Mutating a minibinder against a Claviceps hemerythrin-like protein

The target is a hemerythrin-like domain-containing protein from Claviceps.

Target sequence: MARESTPPHQNGDHMSDREYTIFNRLAETMEQYHDYFRRNYDFIYNAARTSRRPRHLTEEEFLLSAISLVDEINGHHTTEETHIFPHLATRMPEFDSRRGQLVQQHAVIHRGLVDFEDYVQDCLNGQVLEMDVLREKMDSWGSALMQHMDEEVRMLKADRMIRIWTKDEMQHLPI

Starting binder sequence: MKDDDDDDDDEIIDLLILYLFLYQFLLVKFFFKNPDDDKNPGIVFEFRRQFRSLFKKFQSKIKDNEERRKRR

The predicted pose of the binder on its target:
């Protein structure tokens, strides 16, 4: 596969392609995870909004996919809070575990996910699934998740990170 | 008080983190690309179930580690 060999330097006129790769590493890694969460959210949300479960999934399989998304979002946020954000917080207060903006956003999302998961579990246990209710539960945390994911990536972009960290320090940040 | 117990817990936590990243990496790169794909429906379902199990183990180890530190 051919790679782009000589891209123009558009942002931060002083940054080479190699430097951009180093300083943008965390933003690009997080965006890959965020794209996965967006695709999973959209898959479930569109089924709920249209009241049309994909024909290859039983109701149980569909509901279990929703449970999986909850676990994966919570697991990702937990990994960030325990093993990623503390390193960033040494110089970036938005990642602080007590008062940082991003951890507070995680808490908001988590509360909505608890309510959403409780409903899905009830349906797995025999409550009749109502797609309007499922959609409303997803609305309660989905906007917060999407805004959080955009904000997190913006805070990690190369144009910010080059002002805060050296190249050597970037190599020692987790991820 | 034994520092060896703390070192063993740190190694287990590090290993669980690696597995969490590995499972999410595989899900991100390979499994959800084609949700309609019949080829691996049971494998994707099982992989996501294993992620849930792994995440619960991680949460339990974090809780145990915090309790041990409080006792010192």
């Amino acid at each position: 596969m051919a790679r782009e060999s000589t891209p123009p330097h558009q942002n931060g006129d002083h940054m080479s392609d190699r430097e951009y790769t180093i300083f943008n590493r965390l933003a690009e890694t997080m965006e890959q995870y965020h794209d996965y969460f967006r695709r999973n959210y959209d898959f479930i949300y569109n089924a709920a909004r249209t009241s049309r479960r994909p024909r290859h999934l039983t109701e149980e399989e569909f509901l279990l996919s929703a449970i999986s998304l909850v676990d994966e979002i919570n697991g990702h946020h937990t990994t960030e809070e325990t093993h990623i954000f503390p390193h960033l917080a040494t110089r970036m207060p938005e990642f602080d575990s007590r008062r940082g903006q991003l951890v507070q956003q995680h808490a908001v999302i988590h509360r909505g996910l608890v309510d959403f998961e409780d409903y899905v579990q009830d349906c797995l246990n025999g409550q009749v699934l109502e797609m309007d209710v499922l959609r409303e539960k997803m609305d309660s945390w989905g906007s917060a998740l999407m805004q959080h994911m955009d904000e997190e990536v913006r805070m990690l972009k190369a144009d910010r990170m080059i002002r805060i960290w050296t190249k050597d320090e970037m190599q020692h940040l987790p991820i | 008080m034994k520092d060896d117990d703390d070192d063993d817990d740190d190694e287990i936590i590090d290993l669980l983190i690696l597995y969490l990243f590995l499972y999410q990496f595989l899900l991100v790169k390979f499994f959800f690309k084609n949700p309609d794909d019949d080829k691996n429906p049971g494998i994707v379902f099982e992989f996501r179930r294993q992620f849930r199990s792994l995440f619960k183990k991680f949460q339990s180890k974090i809780k145990d580690n915090e309790e041990r530190r409080k006792r010192r």

Every structure and every effect on binding described here comes from computation, and none has been measured.

What happens when R48Q puts a glutamine in the binder's second helix? The mutation is predicted to be damaging. In the starting design, Arg48 hydrogen bonds to target Asn40, rests against Ser68 and forms a salt bridge with Glu72. The mutant cannot be placed reliably on the target, which suggests that this design leans on the arginine's charge or reach. The starting design remains the incumbent, the best so far.

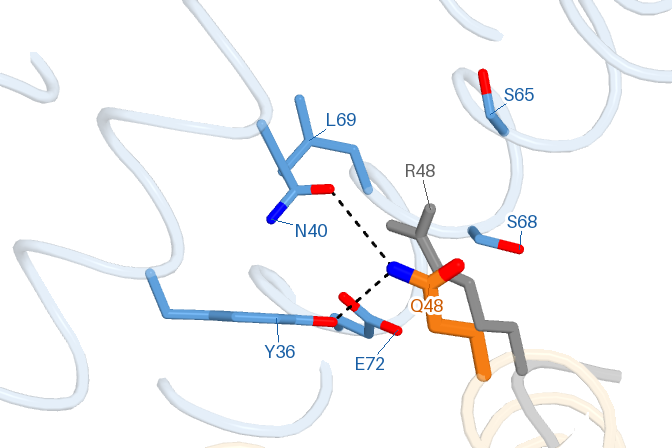
R48Q is shown with the old side chain in gray, the new one in orange and target residues, including Asn40, Ser68 and Glu72, in blue. Dashes in these pictures mark polar contacts in a single prediction; the description keeps to bonds found in a majority of the models.

How does R52Y fare, one turn along the same helix? It is predicted to be harmful. Binder Arg52 lies against target Asp71 and pairs with its negative charge. Tyrosine cannot make that salt bridge, a plausible cause, although the mutant has no dependable bound model to inspect. Arg52 stays.

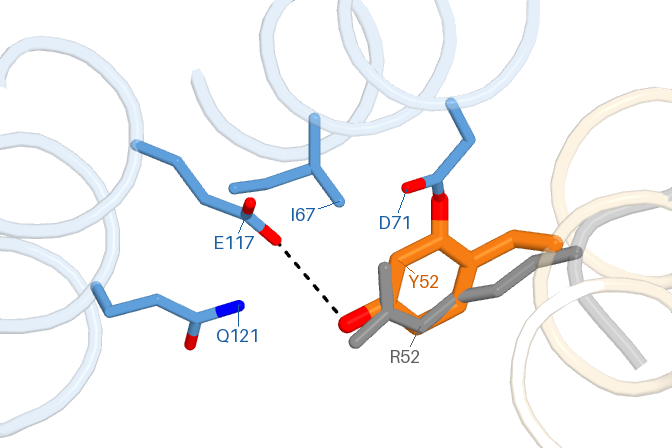
R52Y is shown with target Ile67, Asp71, Glu117 and Gln121.

What comes of adding a hydroxyl to the second helix with F55Y? This mutation is predicted to be advantageous, and the mutant becomes the incumbent. Binder Phe55 touches target Asn74, Gly75 and Thr78, while tyrosine keeps the first two and trades Thr78 for Asp71. A ring with a polar tip may suit this polar patch. Elsewhere, binder Gln24 gains a hydrogen bond to target His76, and binder Ile17 and Phe31 reach target Thr82 and Tyr36 respectively, while the binder's loop lets go of target Phe43 and His56.

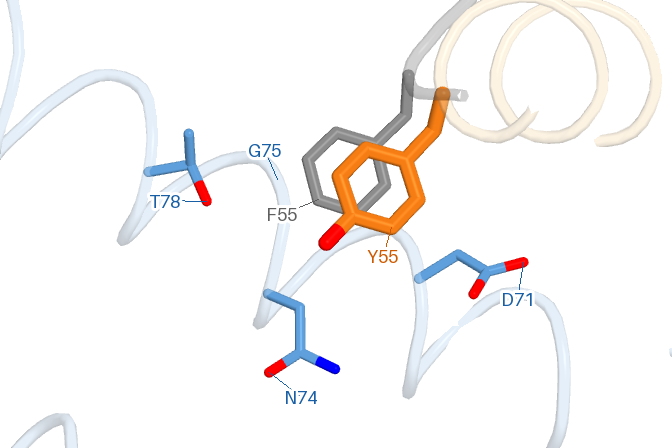
F55Y is shown with target Asp71, Asn74, Gly75 and Thr78.

What does R48T do to this new incumbent? It is predicted to be severely damaging and is dropped. Binder Arg48 here hydrogen bonds to target Tyr36 and Asn40, contacts Ser68 and holds its salt bridge to Glu72. No convincing complex emerges with threonine, whose short, branched side chain probably cannot reach those partners.

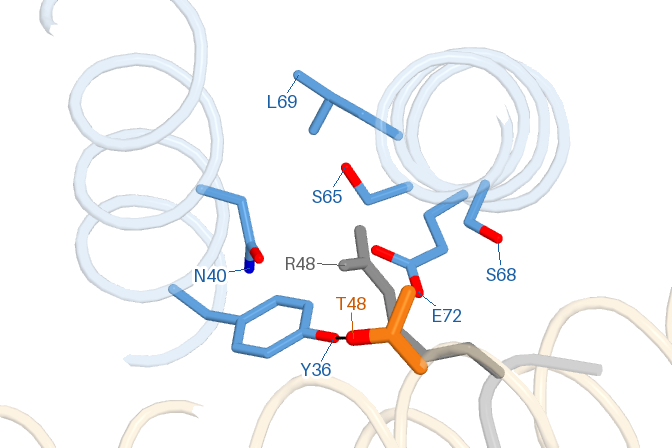
R48T is shown among target residues including Tyr36, Asn40, Ser68 and Glu72.

And F58M, farther along the second helix? The mutation is predicted to be tolerated, with no real gain, so it is not kept. Methionine sits against target Thr78 just as phenylalanine does, implying that this contact needs no ring. Other shifts run both ways: binder Arg52 gains a salt bridge to target Glu117, for example, while binder Phe31 loses touch with target Tyr36 and Arg39.

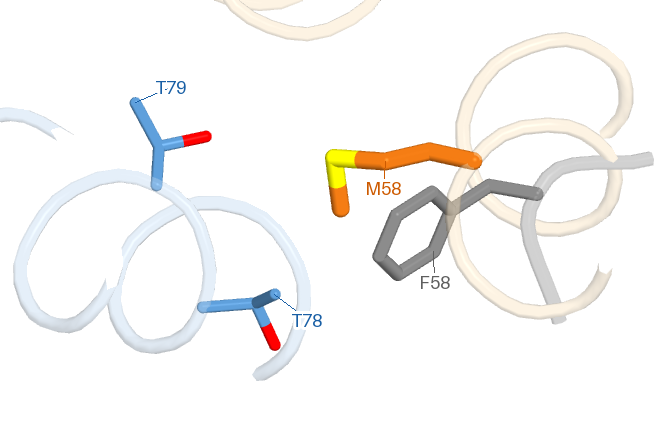
F58M is shown beside target Thr78 and Thr79.

What if Y55G removes a side chain altogether? This is predicted to be very harmful. Binder Tyr55 covers target Asp71, Asn74 and Gly75, and without it the binder finds no well-defined position. Glycine presumably leaves that patch bare and may also loosen the second helix. The tyrosine is retained.

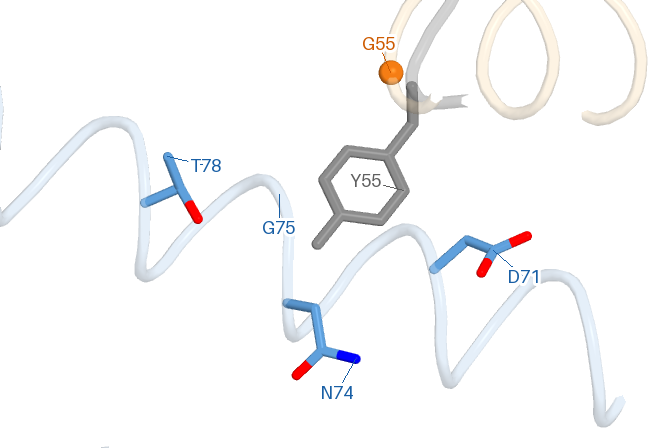
Y55G is shown with target Asp71, Asn74, Gly75 and Thr78.

How does F21Y+Y55L, with one mutation in each helix, compare? The pair is predicted to be damaging and is set aside. Binder Phe21 nestles against target Thr79, Ile84 and Ile175, whereas tyrosine gives up Ile84 and adds a hydrogen bond to the Ile175 backbone. Binder Leu55 keeps target Asp71 and Gly75 but loses Asn74. Other losses include the hydrogen bond from binder Gln24 to target His76 and the salt bridge from binder Lys56 to target Asp71. Leucine may cover its patch less well than a flat ring, but neither mutation can be blamed alone.

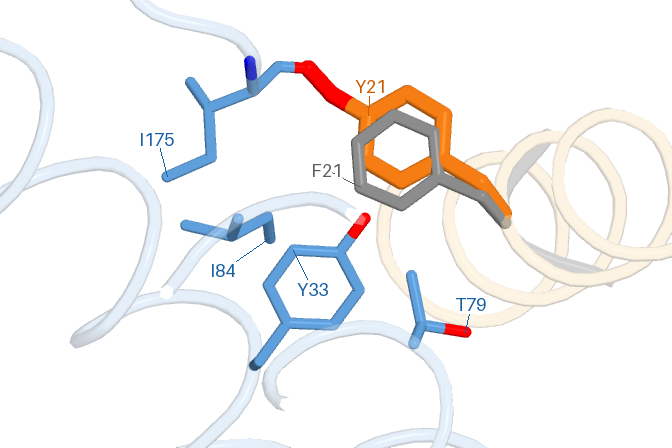
F21Y is shown with target Tyr33, Thr79, Ile84 and Ile175.

What about F21D+R48Q? This combination is predicted to be strongly damaging, and the incumbent stands. It removes both the binder ring that meets target Thr79, Ile84 and Ile175 and the positive charge that pairs with target Glu72. With no trustworthy model of the mutant complex, the share of each mutation is unknown.

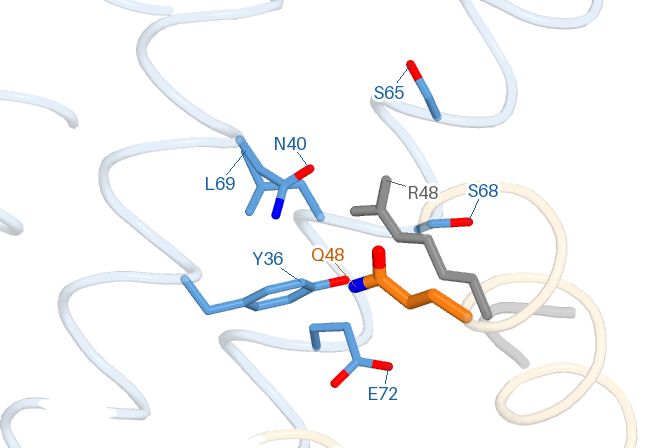
R48Q is shown with target residues including Tyr36, Asn40 and Glu72.

What is the effect of L20K in the first helix? It is predicted to be highly harmful and is discarded. Binder Leu20 only grazes target Thr79, yet the lysine mutant cannot be positioned with any certainty. So faint a contact does not explain the result. Perhaps the leucine supports the binder's own fold, or a charge is poorly accommodated there.

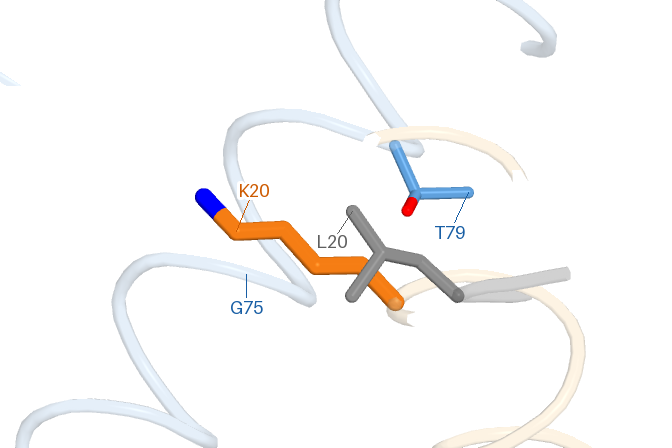
L20K is shown near target Gly75 and Thr79.

What does F31Y, later in the first helix, bring? It is predicted to be greatly advantageous, and this mutant takes over as the incumbent. Binder Tyr31 lies against target Tyr36 and Arg39, the same partners as the phenylalanine. Binder Phe32 gains contact with target Asp35 and Tyr36, and binder Ile17 with target Thr78, while binder Gln24 loses its hydrogen bond to target His76. The hydroxyl has no evident bonding partner on the target, so the large benefit is not directly explained, though the helix may be better seated.

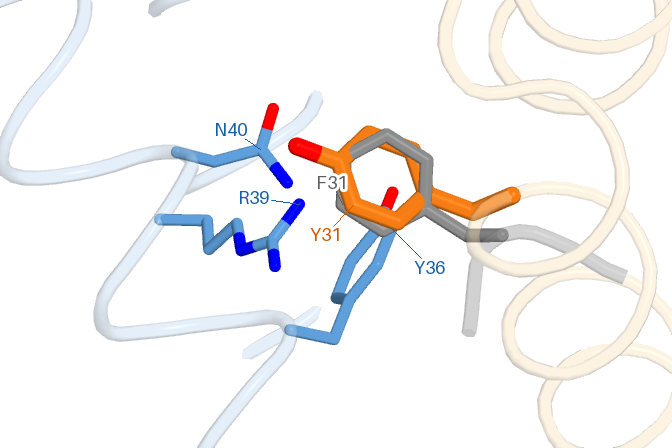
F31Y is shown with target Tyr36, Arg39 and Asn40.

How does R48Q behave with both new tyrosines in place? This time it is predicted to be harmless, though no improvement, so Arg48 is kept. Glutamine preserves the hydrogen bonds to target Tyr36 and Asn40 while losing the Ser68 contact and the Glu72 salt bridge. Since the same mutation hurts the starting design, a reasonable inference is that an interface better supported elsewhere can spare the charge.

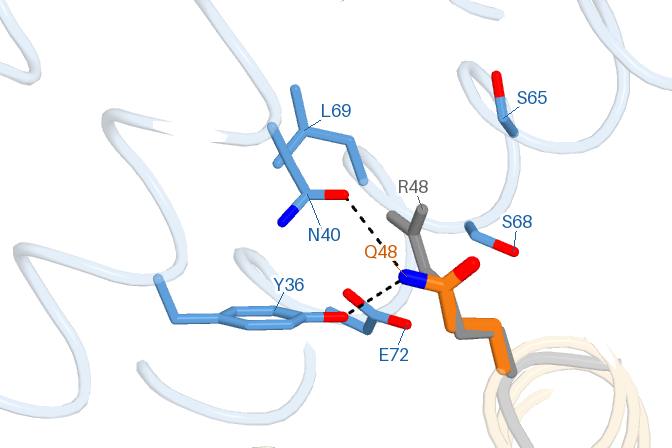
R48Q is shown with target residues including Tyr36, Asn40, Ser68 and Glu72.

What follows from F45E in the second helix? The mutation is predicted to be very damaging and goes no further. Binder Phe45 leans on target Glu61, and the mutant yields no credible bound arrangement. Replacing a hydrophobic ring with a carboxylate beside another carboxylate probably costs packing and adds repulsion.

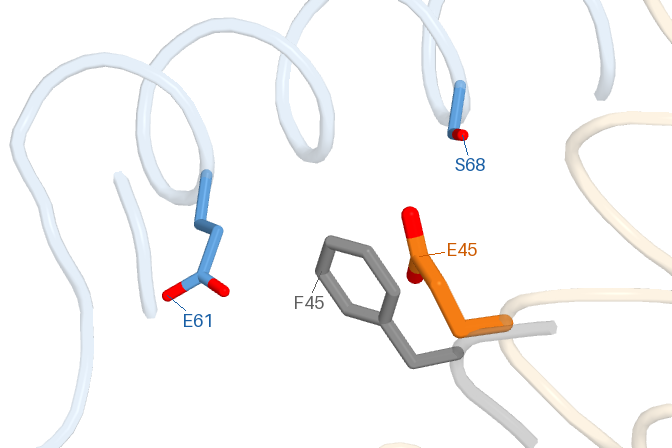
F45E, laid onto the earlier design's pose, is shown with target Glu61 and Ser68.

Where does F25M leave the design? It is predicted to be tolerated, about level with the incumbent, and is not adopted. In the first helix, binder Phe25 contacts target Tyr33. Methionine holds that contact and adds target Gln32, while binder Ile17 loses target Thr82. An aromatic ring appears unnecessary at this position.

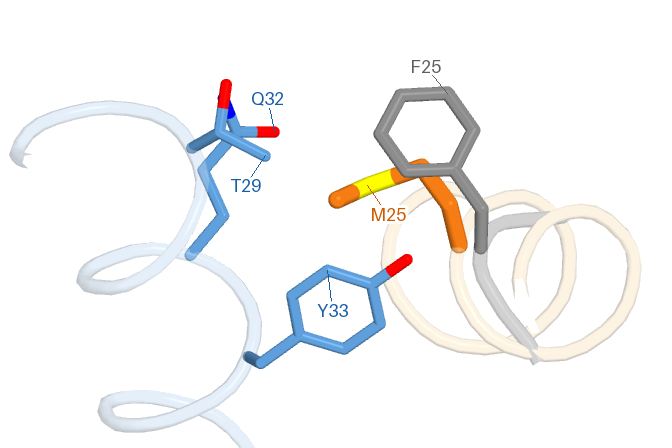
F25M is shown with target Thr29, Gln32 and Tyr33.

What happens when F21D+F25K replaces two rings of the first helix with charges? The pair is predicted to be helpful and gives the next incumbent. Binder Phe21 touches target Tyr33, Thr79, Ile84 and Ile175, and its backbone hydrogen bonds to Tyr33. Aspartate abandons both isoleucines, keeps Thr79 and bonds to Tyr33 through its side chain. Binder Lys25 still lies against target Tyr33, although binder Val28 no longer does, and binder Arg52 stops packing against target Ser68.

A carboxylate is a good acceptor for a tyrosine hydroxyl, and opposite charges one turn apart may steady the binder's helix. The credit belongs to the pair, since neither mutation is tested alone and F21D fares badly alongside R48Q in an earlier design.

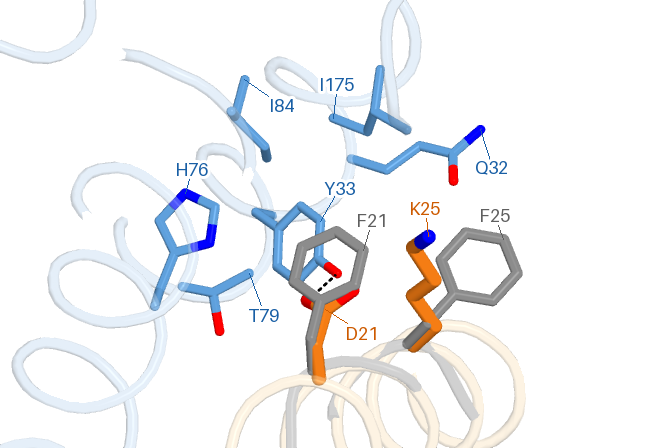
F21D+F25K is shown with target residues including Tyr33, Thr79, Ile84 and Ile175.

What does reversing a charge in the binder's loop with K39E do? It is predicted to be harmless but offers no advantage, so the incumbent is unchanged. Binder Lys39 touches target His56, whereas glutamate makes no lasting contact with the target. That loop contact seems to contribute little.

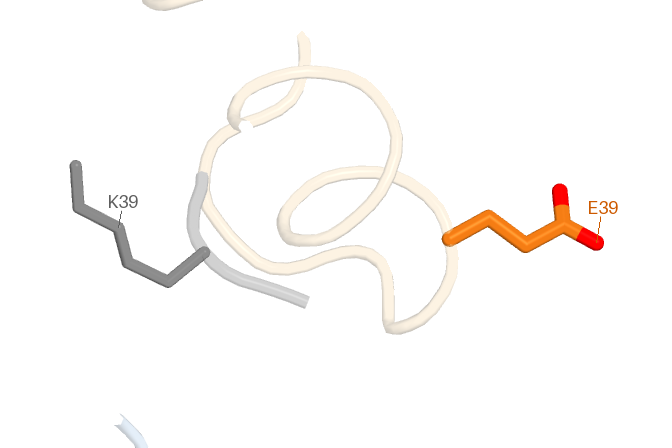
K39E is shown with the old binder laid onto the new pose and no target residue close enough to be drawn.

How does Q24R in the first helix turn out? It is predicted to be severely harmful and is rejected. Binder Gln24 fits against target Tyr33 and hydrogen bonds to the backbone of target Glu72. The mutant's placement is too uncertain to read, but a longer, charged side chain may not fit between those partners.

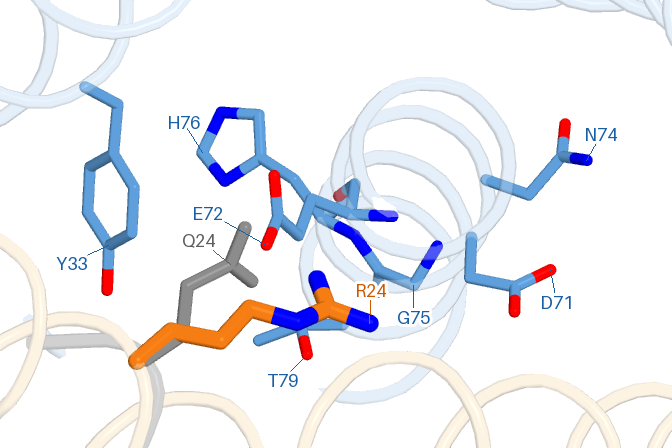
Q24R, laid onto the earlier design's pose, is shown with target residues including Tyr33, Glu72 and His76.

Which design is best overall? It is the one carrying F21D+F25K+F31Y+F55Y, which is predicted to bind far better than the starting design and has a confidently modelled interface.

Final binder sequence: MKDDDDDDDDEIIDLLILYLDLYQKLLVKFYFKNPDDDKNPGIVFEFRRQFRSLYKKFQSKIKDNEERRKRR

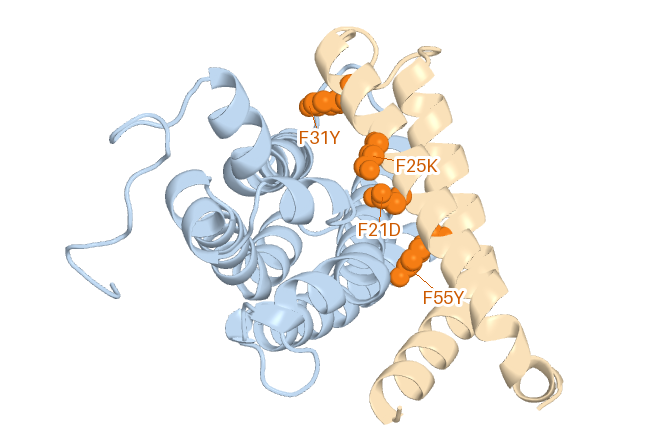
The whole final complex is shown with the target in pale blue, the binder in pale orange and the side chains that differ from the start as orange spheres.

So what does this target want from a binder? The predictions favor two helices laying a mix of rings and polar groups across the target's helices. On the binder's first helix, they favor tyrosine at 31 against target Tyr36 and Arg39, glutamine at 24 reaching the backbone of target Glu72, and aspartate at 21 together with lysine at 25 around target Tyr33. Binder Ile17, Leu27, Val28 and Phe32 supply hydrophobic packing, though no alternatives are tested there.

On the second helix, they favor tyrosine at 55 over target Asp71 and Gly75, with phenylalanine kept at 45 and arginine at 52. Position 48 appears to need a side chain able to hydrogen bond to target Tyr36 and Asn40: arginine serves throughout, and glutamine only in the design with both new tyrosines. Binder positions 25, 39 and 58 look more forgiving.

The predictions argue against lysine at binder position 20, arginine at 24, glutamate at 45, threonine at 48, tyrosine at 52 and glycine at 55, as well as the pairs F21Y+Y55L and F21D+R48Q. Each verdict applies to the design in which the mutation is tried, and it may shift as the rest of the interface changes.